# Substitutions in a nanobody modelled against a VapC family toxin

The target is a type II toxin-antitoxin system VapC family toxin from an Acidobacteriota bacterium.

Target sequence: MSKPTSVLDSSAILAVLNAENGATNVEPLLSRSIVSSVNVAEVLTKLVERNISLKNALENFLKLGLKIVEFDVNQAAKVAELRPVTKHLGLSLGDRSCLSLAISENITAVTADKIWSSLNLCKVKVIR

Starting nanobody (VHH), numbered sequentially along the chain: QVQLVESGGGSVQAGGSLRLSCAASGYTSSLRVMGWFRQAPGKEREGVAALYTSSGKTYYADSVKGRFTVSLDNAKNTVYLQMNSLKPEDTALYYCAARVFAIRRRFTSEWYNYWGQGTQVTVSA

This is the structural model for those sequences.
């Protein structure tokens, strides 16, 4: 993969998998996008909650062609550092994992959540 | 999981009609797209028709538009392919397929999680 241009939040990935509004704004980014393994866990969990087998959820997730970035202790520290400046928006661990990766790589965070547009932490693309 | 069983294949003269059925059983509430693929001898498998279960929207390969109709009977969990004005080039093994994601890759066979055994359609000149 050449240099990534985007980090995808769980909501952006789910929009593609479910053909939701905004999916067409994410589709062209997939080949240059990365995702935190925390967000992968969040996506797979939601799919399993919808009674999709883990085998099917994981196999189809991998076909999206995203580069998965493993979550390590250095990323955990960066995620914690984001808590004070994101607390007022109620951003989850997964949201902060996506944002911290986008900040570290100096690339765009892609989300379906409009509340991210009020952040000044990194470039944000809201897909719908 | 999900089991798919096709029926309705057979031999017909050009210009004739056939209706294929695909009964789905098991965990069918998870399905988001049901469709039909076909494979002629020496050819790659190709998408024929797809039906999105939530919206009811249907999509067709260009080679079958206007001749084939896909439909779903929700009460019976059965998808149908009505094939009219059949041509010899429609001769193929027809597969029912289903998947758990609505993703906008209608005829990408890798995205289909469940497959039937296939039913043969033969169209003679």
């Amino acid at each position: 993969m050449s240099k990534p241009t985007s980090v995808l939040d769980s909501s952006a990935i789910l929009a593609v998998l479910n053909a939701e509004n905004g999916a067409t704004n994410v589709e062209p980014l997939l080949s240059r996008s990365i995702v935190s393994s925390v967000n992968v866990a969040e996506v797979l969990t939601k799919l399993v909650e919808r009674n999709i087998s883990l085998k099917n959820a994981l196999e189809n997730f991998l076909k999206l062609g995203l580069k998965i970035v493993e979550f390590d202790v250095n990323q955990a520290a960066k995620v914690a550092e984001l808590r004070p400046v994101t607390k007022h928006l109620g951003l989850s661990l997964g949201d902060r994992s996506c944002l911290s990766l986008a900040i570290s790589e100096n690339i765009t965070a892609v989300t379906a959540d409009k509340i991210w547009s009020s952040l000044n932490l990194c470039k944000v693309k809201v897909i719908r | 999981q999900v089991q798919l069983v096709e029926s309705g294949g057979g031999s017909v003269q050009a210009g004739g009609s056939l209706r294929l059925s695909c009964a789905a059983s098991g965990y069918t509430s998870s399905l988001r797209v049901m469709g039909w693929f076909r494979q002629a001898p020496g050819k790659e498998r190709e998408g024929v028709a797809a039906l999105y279960t939530s919206s009811g929207k249907t999509y067709y390969a260009d080679s079958v538009k206007g001749r084939f109709t896909v439909s779903l009977d929700n009460a019976k969990n059965t998808v149908y392919l009505q094939m009219n004005s059949l041509k010899p080039e429609d001769t193929a093994l027809y597969y029912c397929a289903a998947r758990v994601f609505a993703i906008r890759r209608r005829f990408t066979s890798e995205w289909y999680n469940y497959w039937g055994q296939g039913t043969q359609v033969t169209v003679s000149a």

All structures and effects described here are model predictions, untested by experiment.

## Binder residues facing target N56, N60 and K63

Variant 1 introduces N113->T and Y114->L into CDR3. Binder N113 lies against target N56 and hydrogen-bonds to target N60, while binder Y114 hydrogen-bonds to target N56. With the starting design as the baseline, the pair lowers predicted affinity. No reliable bound arrangement emerges. Loss of the hydrogen bonds is a plausible cause, although neither substitution is isolated.

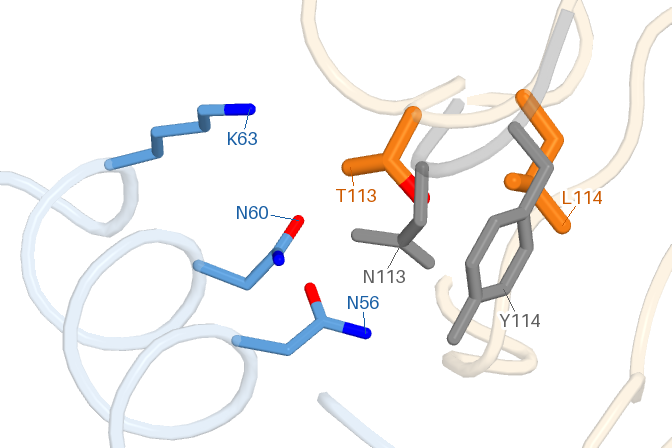
N113->T and Y114->L near target N56, N60 and K63, with old side chains gray, new ones orange and target residues blue. These views use one predicted model apiece and draw its polar contacts as dashes; the text goes by what most predictions agree on, which may be fewer bonds.

Variant 2 makes S30->E in CDR1, where the serine only grazes target N51. Predicted binding improves greatly, and this variant becomes the baseline. E30 rests against target I52 and hydrogen-bonds to target N56 and to both the backbone and side chain of target S53. Binder Y27 and R32 gain hydrogen bonds to the target backbone, although some CDR3 contacts lapse, including the salt bridge from R105 to target E27. Glutamate probably reaches donors too distant for serine.

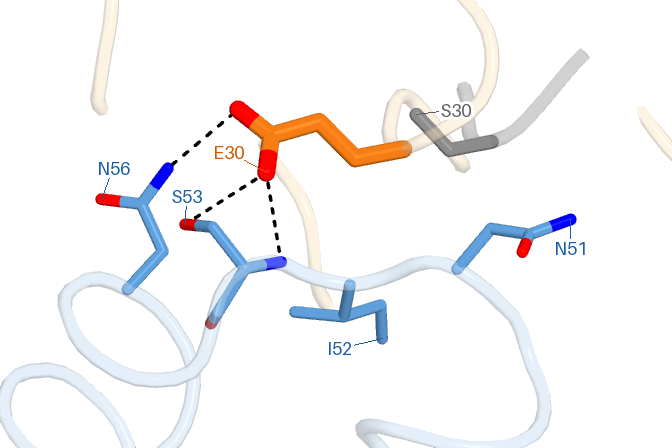
S30->E beside target N51, I52, S53 and N56.

Variant 3 carries E110->S, at a CDR3 residue whose backbone hydrogen-bonds to target K63. The variant is predicted to bind about as strongly as the baseline and is not retained. Serine keeps the bond, suggesting that the glutamate side chain contributes little.

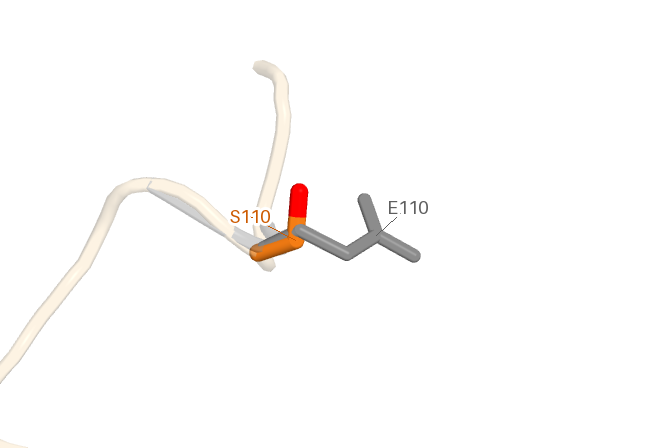
E110->S, with no target residue near enough to be drawn.

## CDR3 around target L17, with flanking positions

Variant 4 combines Y27->K, F101->L and W111->Y. In CDR1, Y27 contacts target N51 and hydrogen-bonds to its backbone. In CDR3, F101 sits among target L17, L47, A57, N60 and F61, and W111 covers target N60, K63 and L64. Relative to the baseline, the combination sharply lowers predicted affinity. K27 has no stable partner, L101 loses target A57 and F61, and Y111 retains only target K63. Binder E30 also loses its bonds to target S53, so the cost may be spread across both loops.

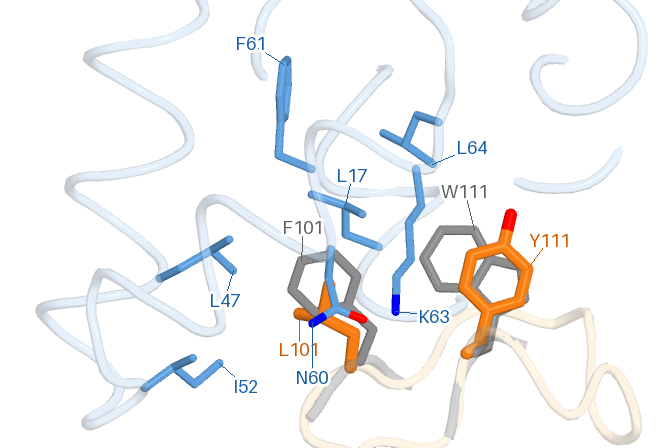
F101->L and W111->Y among target L17, L47, N60, F61, K63 and L64.

Variant 5 makes F101->E, R104->W and Y114->F in CDR3. F101 occupies the largely nonpolar patch around target L17, R104 lies along target A19, T24 and E27, and Y114 bonds to target N56. Modelled binding worsens greatly, and the binder cannot be placed with confidence. Burying a carboxylate could be costly, as could the bulky indole or the missing tyrosine hydroxyl.

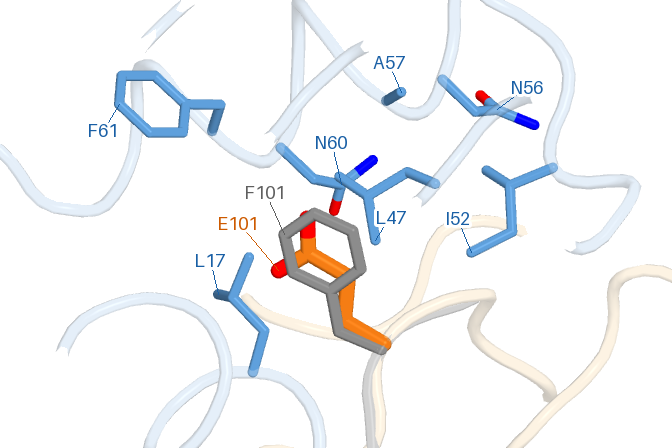
F101->E, laid onto the earlier design's pose, near target L17, L47, A57 and F61.

Variant 6 applies F101->W alone, replacing the phenyl ring that contacts target L17, L47 and F61. The variant is expected to bind far less strongly than the baseline. It yields no dependable structure of the complex, but a reasonable inference is that the indole is too large for this site.

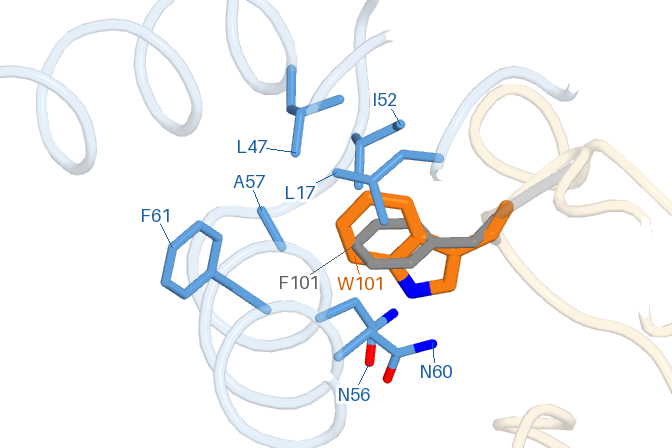
F101->W beside target L17, L47, A57, N60 and F61.

Variant 7 pairs A102->Q with R104->S in CDR3. A102 touches target N18 and shares a main-chain hydrogen bond with target L17; R104 contacts target A19, T24 and E27. Against the baseline, the pair lowers computed affinity. Q102 keeps the alanine's contacts and adds a bond to the target N18 backbone, while S104 only hydrogen-bonds to target E27. Binder E30 and F101 lose contact with target I52 and F61, respectively. The new bonds apparently fail to offset the lost packing.

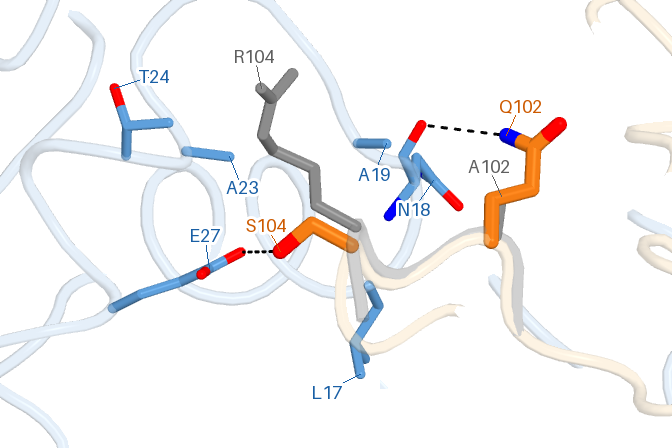
A102->Q and R104->S near target L17, N18, A19, T24 and E27.

Variant 8 contains Y27->I, A102->Y and N113->H. The original residues hydrogen-bond to target N51, L17 and N60, respectively. Predicted binding worsens markedly, with no trustworthy placement of the binder. Tyrosine may crowd the close backbone approach at position 102, but the other substitutions could also be responsible.

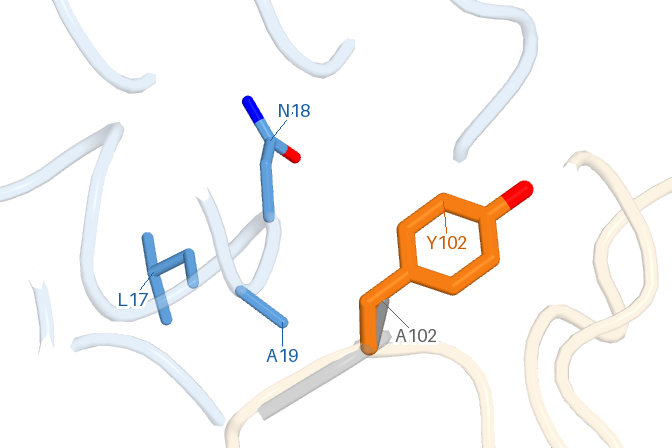
A102->Y beside target L17, N18 and A19.

Variant 9 makes F101->V, removing the ring that lies among target L17, L47, A57, N60 and F61. The variant is predicted to bind about as strongly as the baseline, which stays unchanged. V101 touches only target N60. The ring thus appears dispensable, though the contacts do not explain why so much packing can be spared.

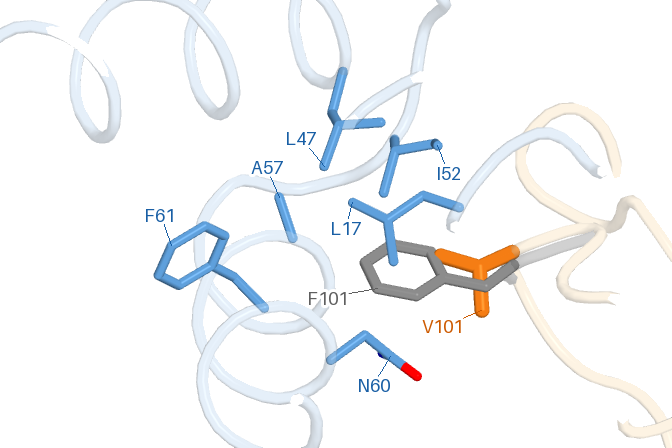
F101->V near target L17, L47, A57, N60 and F61.

## CDR3 along target V16 to N18 and K63

Variant 10 combines R99->M, R106->Y and E110->S in CDR3. Neither arginine contacts the target consistently, and the E110 backbone bonds to target K63. Compared with the baseline, the set raises predicted affinity, and all three substitutions are carried forward. M99 just brushes target N60, Y106 has no regular partner, and S110 keeps the backbone bond. Binder I103 regains packing with target L17, R105 recovers its salt bridge to target E27, and the W111 backbone bonds to target N60. Since E110->S alone is neutral, the arginine replacements may contribute, perhaps by altering the loop's shape or charge.

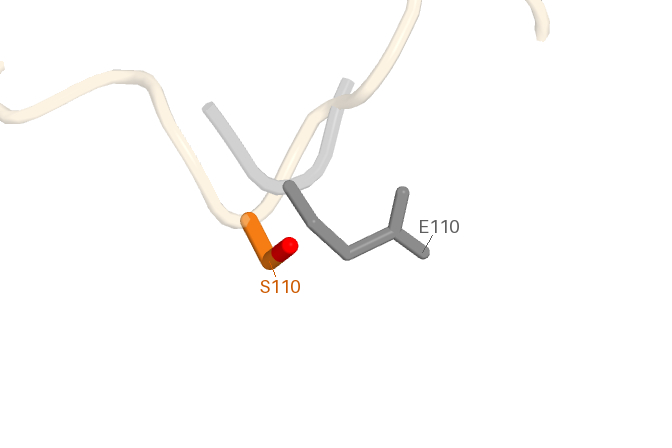
E110->S, with no target residue within drawing distance.

Variant 11 introduces A102->P, I103->L and S109->A into CDR3. A102 and I103 both form main-chain hydrogen bonds with target L17, whereas S109 makes no lasting contact. Computed binding worsens greatly. P102 still touches target L17 and N18, L103 touches target V16 and L17, and A109 remains unengaged, but both bonds disappear. Proline lacks an amide hydrogen and restricts the backbone, making it a likely, though unisolated, cause.

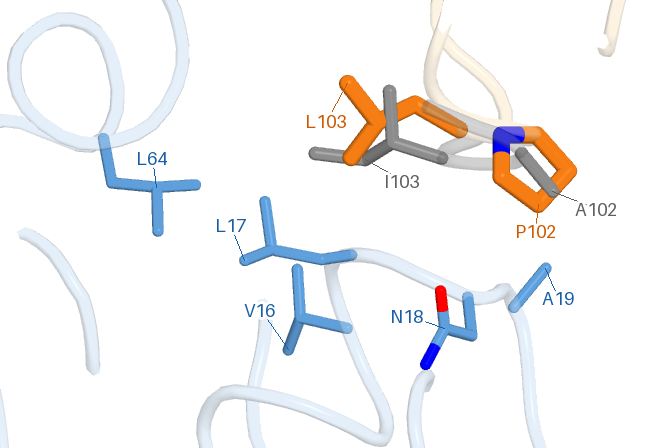
A102->P and I103->L near target V16, L17, N18, A19 and L64.

## Both loops across target L17 and R50 to L64

Variant 12 carries E30->A, W111->S and Y114->H. E30 bonds to target S53 and N56, W111 lies over target N60, K63 and L64, and Y114 bonds to target N56. The variant is predicted to bind far less strongly than the baseline, and its bound geometry is unresolved. Removing both the carboxylate and the indole probably weakens separate parts of the interface at once.

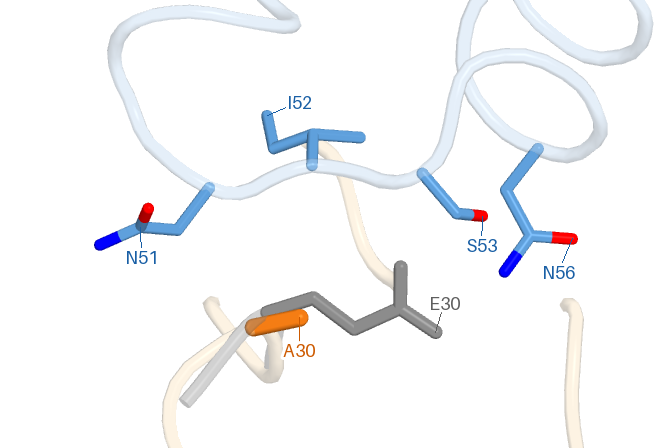
E30->A, laid onto the earlier design's pose, beside target N51, I52, S53 and N56.

Variant 13 pairs the reversion E30->S with I103->L. E30 bonds to target S53 and N56, and I103 rests against target V16 and L17. Relative to the baseline, the pair greatly lowers modelled affinity. S30 merely contacts target I52, and binder Y27 and R32 lose their bonds to the target backbone. L103 reaches target L64 but loses its main-chain bond to target L17. A new salt bridge from binder R104 to target E27 seems insufficient compensation.

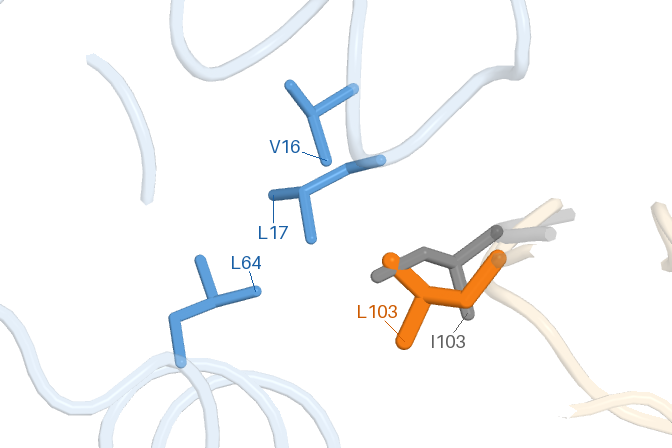
I103->L beside target V16, L17 and L64.

Variant 14 makes E30->D, I103->K and Y114->F. E30 and Y114 both bond to target N56, E30 also engages target S53, and I103 contacts target V16 and L17. Predicted binding worsens substantially, leaving the binder's position uncertain. Possible causes include aspartate's shorter reach, a lysine charge against nonpolar residues, and phenylalanine's lack of a hydroxyl.

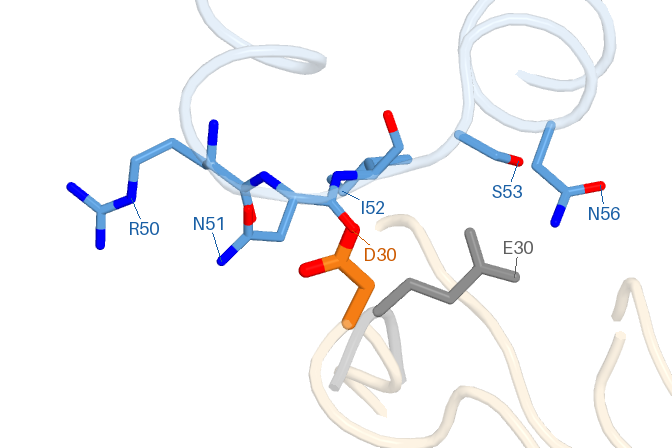
E30->D, laid onto the earlier design's pose, near target R50, N51, I52, S53 and N56.

Variant 15 combines V100->M, W111->Y and N113->T in CDR3. V100 touches target I52 and N56, W111 spans target N60, K63 and L64, and N113 engages target N56 and N60. The variant is expected to bind much less strongly than the baseline. No reliable complex is obtained, so a poorer fit along this target helix remains a conjecture.

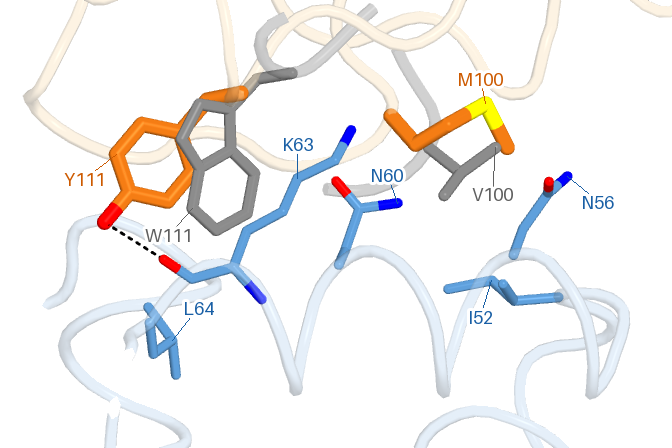
V100->M and W111->Y near target I52, N56, N60, K63 and L64.

Variant 16 joins S29->D in CDR1 with F101->V. S29 skims target N51, while F101 contacts target L17, L47, I52, A57, N60 and F61. Against the baseline, the pair raises predicted affinity, and both substitutions are kept. D29 remains marginal to the interface, V101 touches only target N60, and binder W111 gains contact with target L17. The neutral result for F101->V on an earlier baseline suggests a role for D29 or the changed background, but the contacts offer no clear explanation.

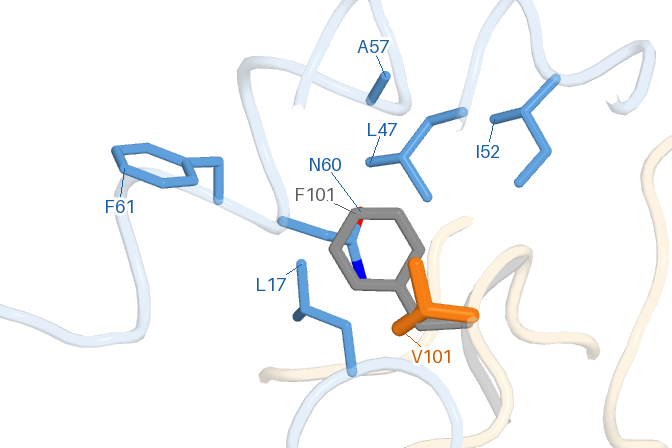
F101->V among target L17, L47, I52, A57, N60 and F61.

Variant 17 applies E30->S and I103->L to this new baseline, where E30 still bonds to target S53 and N56 and I103 contacts target V16 and L17. Computed binding worsens greatly. L103 loses target V16 but this time keeps its main-chain bond. S30 makes only glancing contacts, and binder Y27 and R32 again lose their bonds to the target backbone. Together with variant 2, this points to the loss of E30 as a major cause.

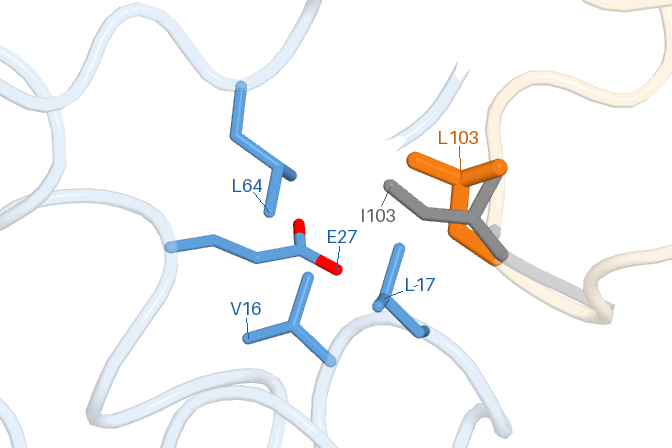
I103->L near target V16, L17, E27 and L64.

Variant 18 makes Y114->P, replacing the tyrosine that hydrogen-bonds to target N56. The variant is predicted to bind far less strongly than the baseline. P114 has no persistent target contact, binder I103 and W111 lose packing against target L17, and W111 loses its backbone bond to target N60. These wider losses suggest that proline distorts CDR3 as well as removing a hydrogen bond.

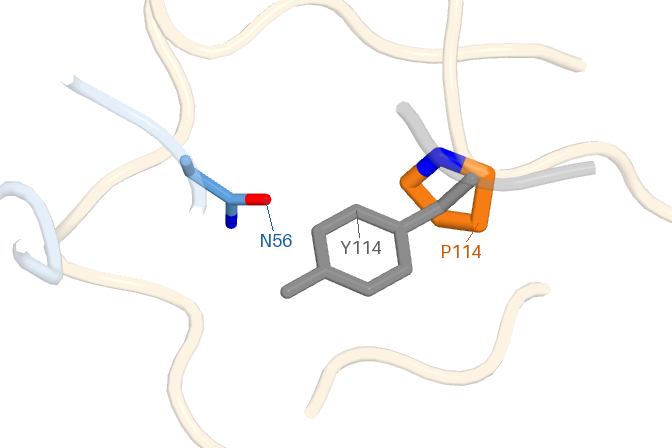
Y114->P beside target N56.

## The interface as a whole

The best design is variant 16, which carries S29->D, S30->E, R99->M, F101->V, R106->Y and E110->S. Its interface is modelled with confidence, and its predicted binding is far stronger than that of the starting design.

Final sequence: QVQLVESGGGSVQAGGSLRLSCAASGYTDELRVMGWFRQAPGKEREGVAALYTSSGKTYYADSVKGRFTVSLDNAKNTVYLQMNSLKPEDTALYYCAAMVVAIRRYFTSSWYNYWGQGTQVTVSA

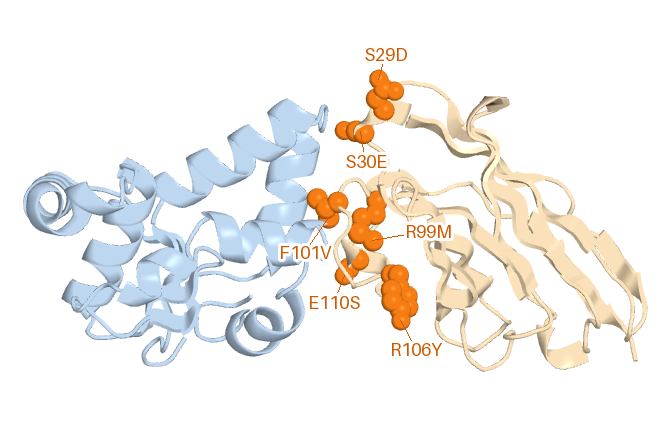
The final complex, with the target pale blue, the binder pale orange and side chains that differ from the start as orange spheres.

The predictions most clearly favor glutamate at binder position 30, where it reaches target S53 and N56 while binder Y27 and R32 bond to the adjacent target backbone. In CDR3, they favor a small A102 and a nonpolar I103 whose main chains pair with target L17, with binder R105 opposite target E27. Along the target helix from N56 to L64, the favored binder set is a compact V100, a broad aromatic W111, and hydrogen-bonding N113 and Y114. Most of these CDR3 preferences rest on combined substitutions and are therefore less certain.

Binder position 101 accepts phenylalanine or valine, and position 110, which binds through its backbone, accepts glutamate or serine. The peripheral D29, M99 and Y106 are supported only in combination with other changes. The predictions disfavor tryptophan at 101 and proline at 114, each tested alone. Combined variants also argue for avoiding a shorter side chain at 30, proline or bulk at 102, charge at 101 or 103, and a smaller residue at 111.